# Fitting a minibinder to a DsbD-type domain

The binder covers a set of strands and neighbouring loops on a Deinococcus protein, the thiol:disulfide interchange protein DsbD N-terminal domain-containing protein.

Target sequence: MRHLARPLSLCLLLAVGAAQAVGTAQAAAPAGQTATLSVIFGLRDLLVNRDAPNTVRLTTPWGQVSGAVNGPPHLDAKYREYYGRVRPLSLQVRVPPGTRPGLYPASLSARLFTCNQHRGLCIQREAKVPVSLQVVAVGETGQDRPLRLTDASLAPPGRWR

Starting binder, 63 residues: MKIIKLSELPYYEKIYGVEFKEYKKNDKYIIYVAETDNYFYNANLDLENGIVYLFEWPKRKDR

A model of the two together, with the target as the first chain:
Amino acid sequence: MRHLARPLSLCLLLAVGAAQAVGTAQAAAPAGQTATLSVIFGLRDLLVNRDAPNTVRLTTPWGQVSGAVNGPPHLDAKYREYYGRVRPLSLQVRVPPGTRPGLYPASLSARLFTCNQHRGLCIQREAKVPVSLQVVAVGETGQDRPLRLTDASLAPPGRWR
Amino acid sequence: MKIIKLSELPYYEKIYGVEFKEYKKNDKYIIYVAETDNYFYNANLDLENGIVYLFEWPKRKDR
């Protein structure tokens, strides 16, 4: 019998690893200190409108924090209403004093007003991505892993029913 | 980009000289599109609040 050890159950364990791959973004700090999540934008076909109310928010067990979407304007004057690229964000979350070491769930939500530069199709797009907050013991170093938002991370709003 | 009310969309149709046509929709949004020789336009209606996100995308001349 072949190994079903292909564990798909265990693939659930590698799916724990694959879930790590999907939701591996992490920010770490000891209790009473600040965890910093880095958000990197790897947009290829999508341009973000500079004049639109773009939002990025991290929801944690201890509150919400927002980041401003910013960056240089597009180099082509025809498209200066759009960013040429979106700068990385740092989202800072204070871990309350007395928080026990462990992993805590968080969620990054983004709403970006985008145009596909090749198709001229402009719609608002959304992402909702799990993030891990690692509370470490005092004196220990945690593991920070940035969140990368790509074109694939940003879904058109809703889905056909 | 402009944020307008749905009731203002006919005014922008006159300004742009276009007629917005439904492209796709779901339970949250209706996406309308239009174009002229020089622009693609999107009017994206948020069904919850009646706000329209009105986009302009300049066409590339050499393509």
């Amino acid at each position: 019998m072949r190994h079903l050890a292909r564990p798909l159950s265990l693939c659930l364990l590698l799916a724990v690893g694959a879930a790590q791959a999907v939701g591996t973004a992490q920010a770490a700090a000891p209790a009473g200190q600040t965890a910093t999540l880095s958000v990197i934008f790897g947009l290829r076909d999508l341009l973000v409108n500079r004049d639109a109310p773009n939002t990025v928010r991290l929801t944690t067990p201890w509150g919400q924090v927002s980041g401003a979407v910013n960056g240089p304007p597009h180099l082509d004057a025809k498209y200066r209403e759009y960013y040429g690229r979106v700068r990385p964000l740092s989202l800072q979350v204070r871990v309350p004093p007395g928080t026990r070491p462990g992993l805590y769930p968080a969620s990054l939500s983004a709403r970006l007003f985008t145009c596909n530069q090749h198709r001229g199709l402009c719609i608002q797009r959304e992402a909702k991505v799990p993030v891990s907050l690692q509370v470490v013991a005092v004196g220990e170093t945690g593991q920070d892993r940035p969140l990368r938002l790509t074109d694939a991370s940003l879904a058109p709003p809703g889905r056909w029913r | 980009m402009k944020i307008i009310k749905l009731s203002e969309l006919p005014y922008y149709e006159k300004i742009y000289g276009v007629e917005f046509k439904e492209y796709k929709k779901n339970d949250k949004y209706i996406i309308y599109v239009a174009e002229t020789d020089n622009y693609f336009y999107n009017a994206n209606l948020d069904l919850e609040n009646g706000i329209v996100y009105l986009f302009e995308w300049p066409k590339r001349k050499d393509r």

However plausible, all structures and binding effects here are computed, not measured. Each mutant is made from the best design so far, the incumbent, and compared with it. Replacements are always in the binder, and carry forward only when a mutant becomes the incumbent.

## The binder's loops and strand ends

What does D to K at position 37 do?

Result: Predicted binding is about the same. Neither side chain makes lasting contact with the target from this loop, which probably explains why reversing the charge matters so little.

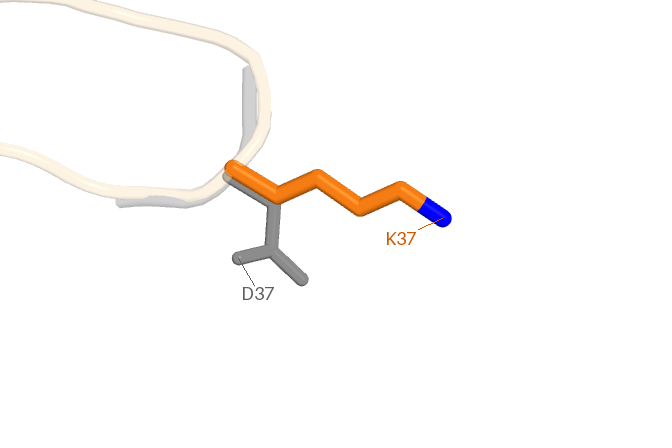
D to K at position 37, old side chain gray and new orange, with no target residue (blue in other close-ups) near enough to draw. Only one of the repeated predictions is pictured each time, with dashes for its possible hydrogen bonds; only those that persist from model to model count as bonds in the text.

How do Y to H at position 29 and K to F at 59 fare?

Result: Predicted binding is far weaker. Binder Y29 hydrogen-bonds to target R111, whereas the shorter histidine bonds to target Q124. Position 59 keeps its backbone bond to target K78, but phenylalanine finds nothing new to lie against. Either replacement could be responsible.

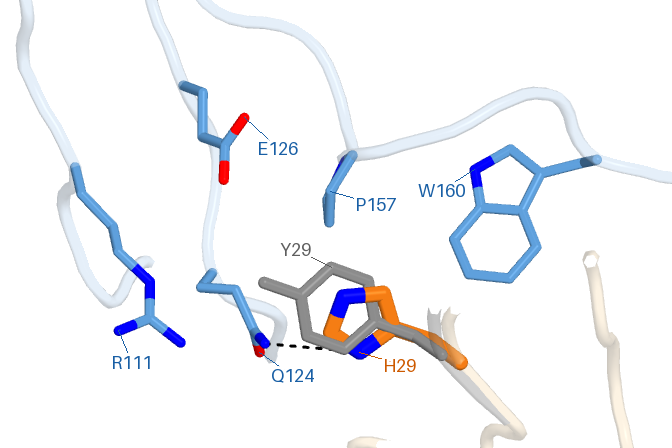
Y to H at position 29, with target R111, Q124, P157 and W160.

What about K to G at position 25 with R to K at 60?

Result: The pair is expected to hurt greatly. Both positions only graze the target, before and after, so contacts do not explain it. Glycine, a poor strand former, may loosen the binder's second strand.

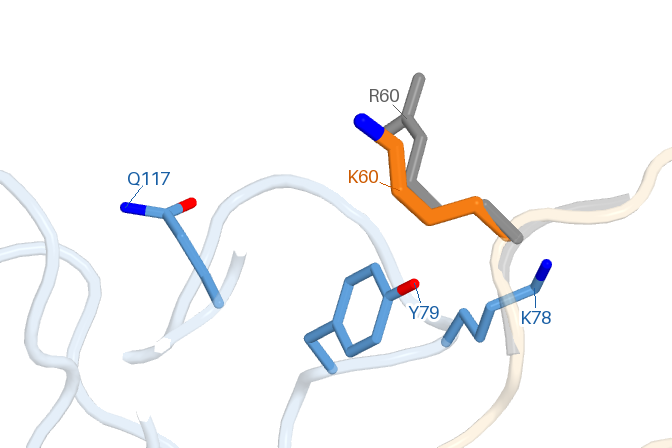
R to K at position 60, with target K78, Y79 and Q117.

What follows from N to T at position 26 and W to L at 57?

Result: The calculation favors this mutant, which becomes the incumbent. Leucine keeps tryptophan's contacts with target Y79, Y82, C115 and G120, trading target L47 and Q117 for C122. A compact nonpolar group may fit this aromatic, sulfur-containing patch better. Meanwhile, position 26 gives up a bond to the backbone of target P157 and rests against R159 and W160, so the credit cannot be divided.

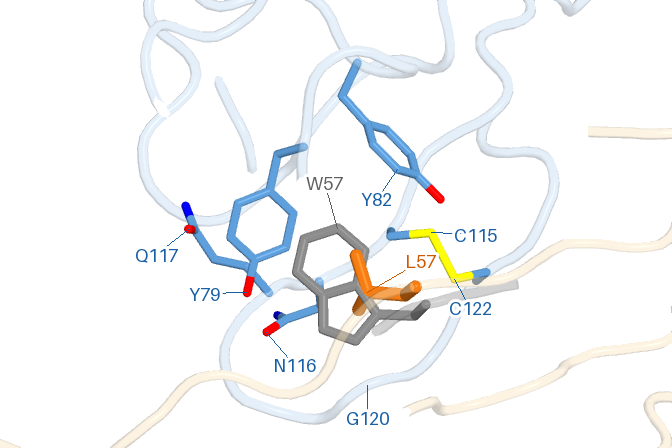
W to L at position 57, with target Y79, Y82, C115 and C122.

## The sheet face and its borders

How does the design respond to I to V at position 3, K to N at 24, K to L at 25 and I to W at 31?

Result: Expected affinity hardly moves. Tryptophan adds contacts with target L121, C122 and P156, but valine falls short of target P53. Hydrogen bonding to the backbone of target R161 passes from binder position 25 to 24. Gains and losses may cancel.

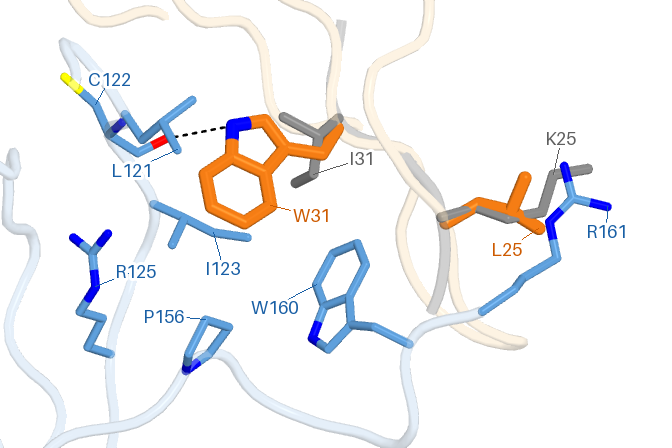
I to W at position 31 and K to L at 25, with target L121, I123, W160 and R161.

Do Y to F at position 23 and N to D at 42 change anything?

Result: The calculation has no real preference. Phenylalanine still meets target L121, suggesting that the hydroxyl is dispensable. Aspartate retains a bond to the backbone of target C122, though not to G120.

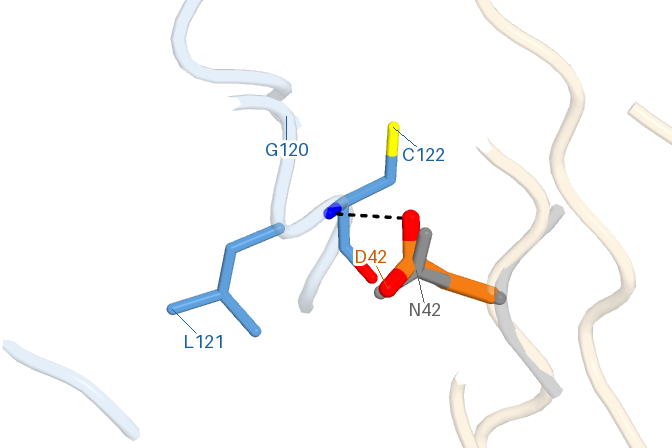
N to D at position 42, with target G120, L121 and C122.

What comes of K to E at position 24, N to Q at 44, L to K at 57 and R to M at 60?

Result: Together they are expected to reduce affinity sharply, despite a new salt bridge from binder E24 to target R159. Lysine at 57 loses contact with target Y79 and Y82 and brings a charge to a largely nonpolar patch. That is a plausible cause, though it is not tested alone.

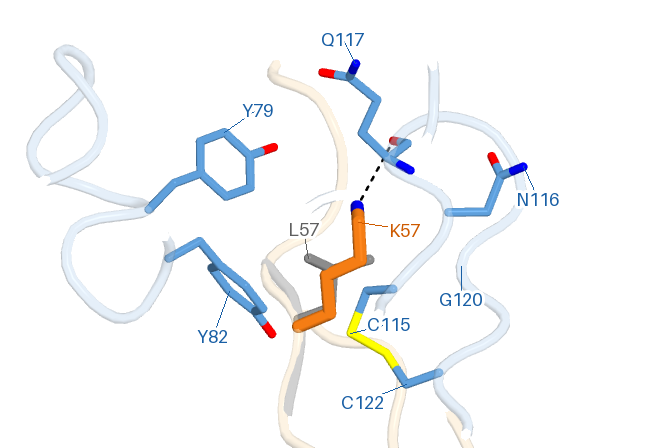
L to K at position 57, with target Y79, Y82, C115 and Q117.

Where do Y to L at position 23, F to L at 40, F to E at 55 and P to V at 58 lead?

Result: The mutant is far inferior by the score and cannot be placed reliably on the target. In the incumbent, binder F55 lies against target F113, C122 and I123. Burying glutamate there would probably be costly, although the other replacements may contribute.

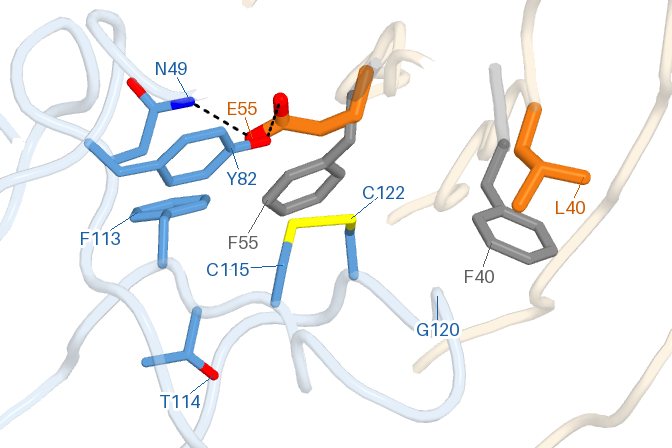
F to E at position 55 and F to L at 40, with target F113, G120 and C122.

Does N to E at position 49 matter?

Result: It is expected neither to help nor to hurt. This binder loop position has no persistent partner on the target either way, so its new charge probably stays in water.

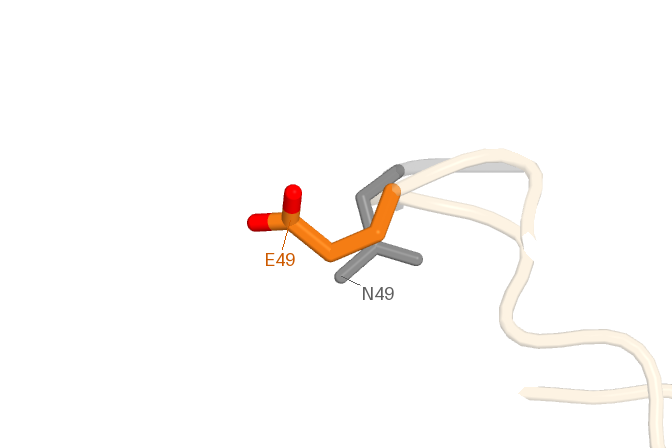
N to E at position 49, with no target residue close enough to show.

What happens with K to I at position 25, N to E at 44, F to L at 55 and L to Y at 57?

Result: The calculation strongly disfavors them, and the binding arrangement is uncertain. The incumbent uses positions 44, 55 and 57 to engage target C122 and its neighbours. Changing charge and shape there at once may spoil the fit.

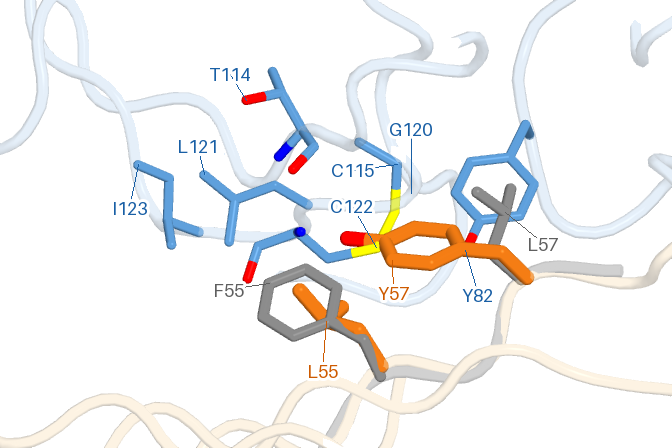
L to Y at position 57 and F to L at 55, overlaid on the incumbent's pose beside target Y82, C115, C122 and I123.

And D to N at position 27, F to M at 40, N to K at 42 and N to H at 44?

Result: Predicted binding is much weaker, with no dependable model of the complex. Binder N42 and N44 both hydrogen-bond to the backbone of target C122 in the incumbent. Small amides suit exposed backbone because they both donate and accept bonds, and lysine and histidine may miss that geometry.

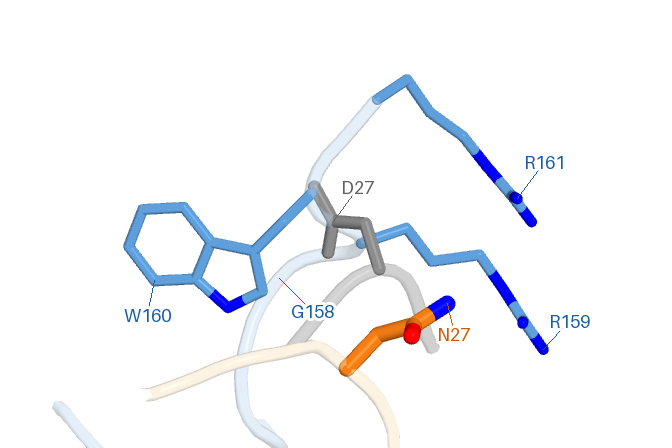
D to N at position 27, with target G158, R159, W160 and R161.

What is the effect of E to K at position 56?

Result: The designs are about level by the score. Lysine removes a like-charge pairing with target E81, but that repulsion appears to cost little. The bond to target Y82 comes from the binder's backbone and survives.

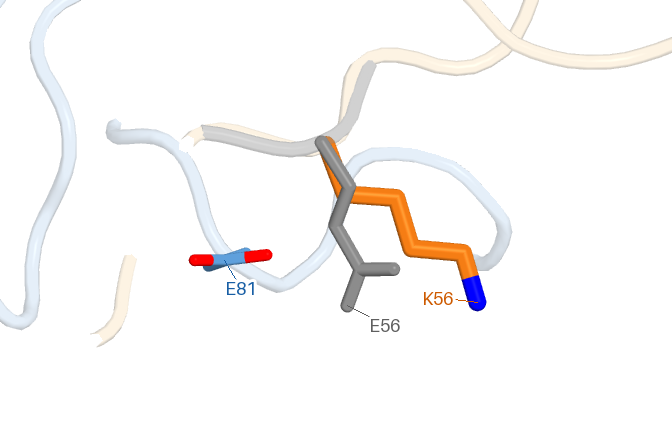
E to K at position 56, with target E81.

How about K to I at position 24, K to L at 25, F to D at 40 and L to Y at 57?

Result: A large loss of affinity is expected. Tyrosine keeps leucine's partners and adds target Q117, yet binder E56 loses its bond to target Y82, and binder N42 its bond to target G120. The larger ring may displace its neighbours, while aspartate may cover G120 less well than phenylalanine does.

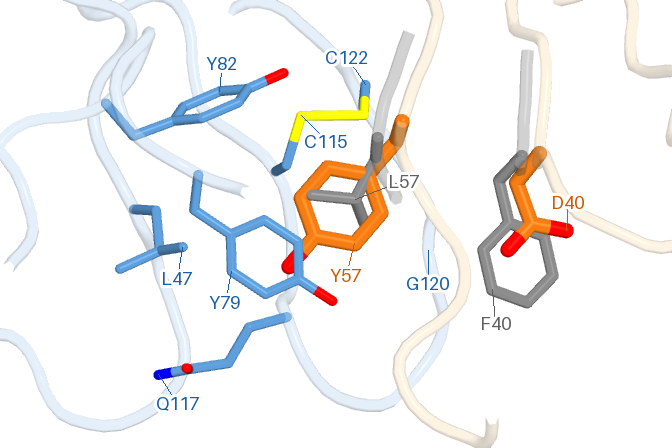
L to Y at position 57 and F to D at 40, with target Y79, Y82, Q117 and G120.

What do I to L at position 31, N to Q at 44, Y to F at 53 and R to Q at 63 bring?

Result: They are expected to enhance affinity, and all pass into the new incumbent. Binder Q44 bonds to the target backbone at Q124 instead of C122, and binder Q63 reaches the backbone of target Q117 and H118, where arginine had no regular partner. Leucine shifts to target L121, while phenylalanine stays against target F113 without tyrosine's bond to R111. The new backbone bonds may explain the gain, but Q44 also appears in a strongly disfavored mutant above, so it guarantees nothing.

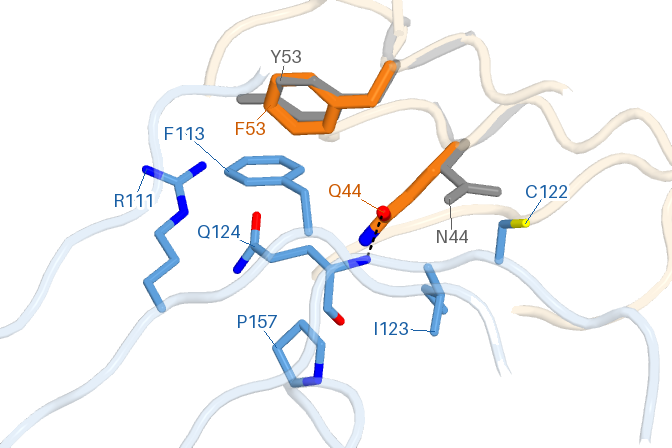
N to Q at position 44 and Y to F at 53, with target R111, F113, I123 and Q124.

## Around the target's tyrosine loop and tail

How do K to S at position 24 and P to K at 58 compare with this incumbent?

Result: They are heavily disfavored by the calculation. Serine still touches target W160, but position 58 stops nestling against target Y79, though their hydrogen bond remains. Binder K59 also loses its backbone bond to target K78. Proline's rigidity may hold this stretch in place.

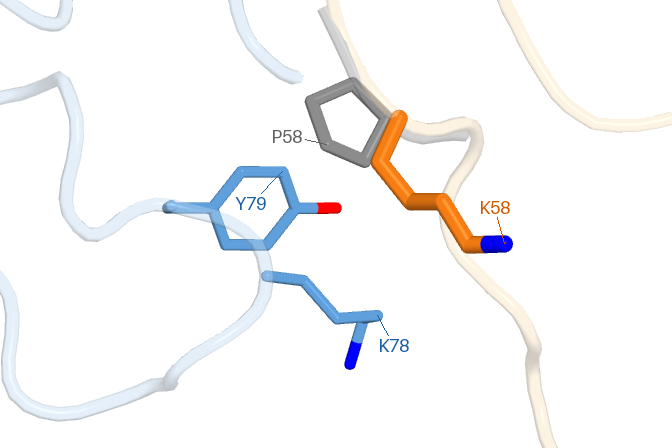
P to K at position 58, with target K78 and Y79.

What does K to Y at position 28 do on its own?

Result: Predicted binding is stronger, and the mutant takes over as incumbent. Tyrosine keeps the contacts with target P157 and G158 and adds R161, which also forms a salt bridge with binder E48. Aromatic rings pair well with proline and arginine, which may outweigh the contacts lost nearby with target R159 and W160.

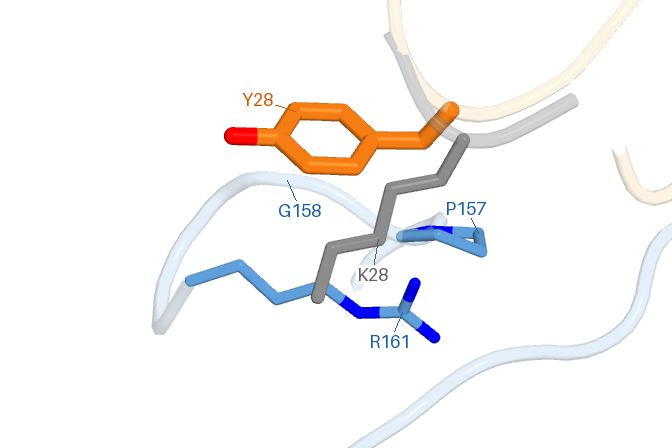
K to Y at position 28, with target P157, G158 and R161.

What if Y to A at position 28 accompanies F to Y at 40?

Result: This mutant is inferior by the score. Alanine reaches only target P157, and binder Q63 loses its bonds to target Q117 and H118. Position 40 still covers target G120, so the missing ring at 28 is the likelier, though unproven, cause.

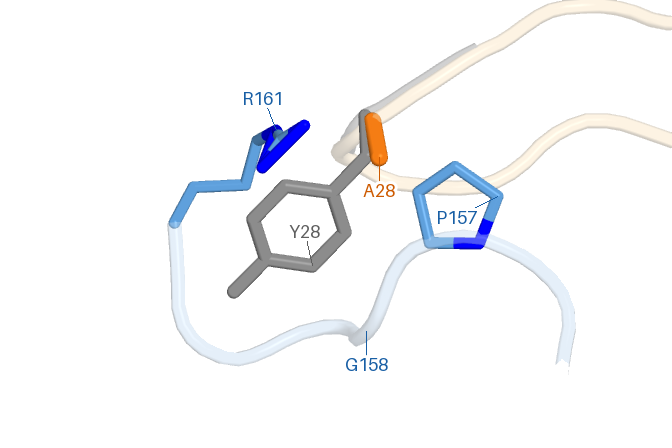
Y to A at position 28, with target P157, G158 and R161.

What is the outcome of Q to M at position 44 with E to V at 56?

Result: Expected affinity is essentially unchanged. Methionine gives up the bond to target Q124 but still lies along I123 and Q124 and adds P157, so packing may compensate. Valine preserves the backbone bond to target Y82.

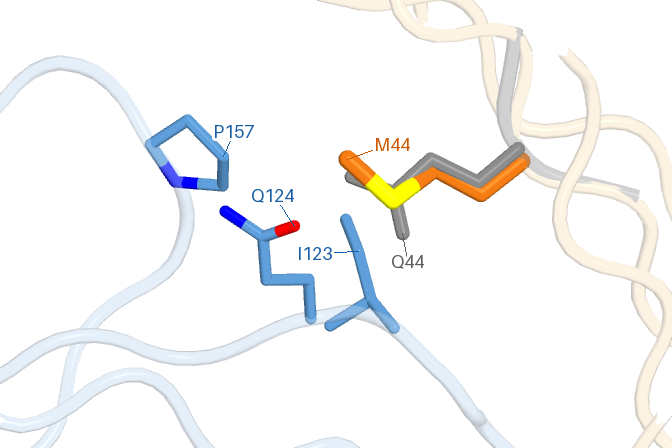
Q to M at position 44, with target I123, Q124 and P157.

## The whole interface

The best design carries N to T at position 26, K to Y at 28, I to L at 31, N to Q at 44, Y to F at 53, W to L at 57 and R to Q at 63. Its predicted binding is far stronger than the starting binder's, and its interface is modelled with confidence.

Final sequence: MKIIKLSELPYYEKIYGVEFKEYKKTDYYILYVAETDNYFYNAQLDLENGIVFLFELPKRKDQ

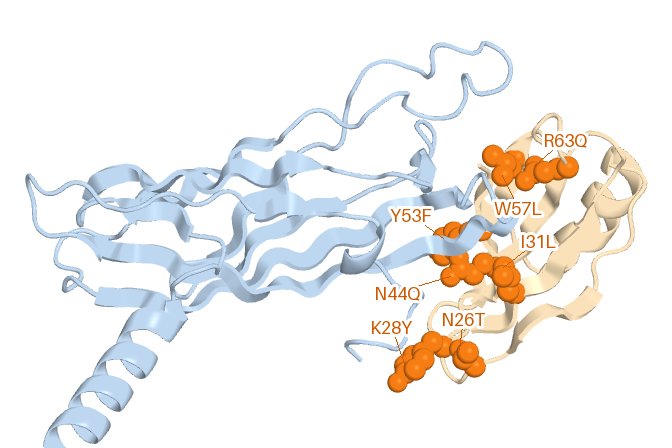
The final complex, target pale blue and binder pale orange, with side chains that differ from the start as orange spheres.

The predictions favor a nonpolar centre, with binder F53 and F55 against target F113, binder L57 among target Y79, Y82, C115 and C122, and binder F40 over target G120. Around it, they favor amides at binder positions 42, 44 and 63 that bond to the target's backbone, although mutants with aspartate at 42 or methionine at 44 hold level. At the edges, they favor proline at 58 beside target Y79, and tyrosine at 28 against the target's tail, the only gain traced to a single replacement.

Charge changes at binder positions 37, 49 and 56 make little predicted difference. The choices to avoid appear to be charges at 40, 55, 57 or 58, tyrosine at 57, glycine at 25, alanine at 28 and histidine at 29, though each is disfavored only in company with other replacements.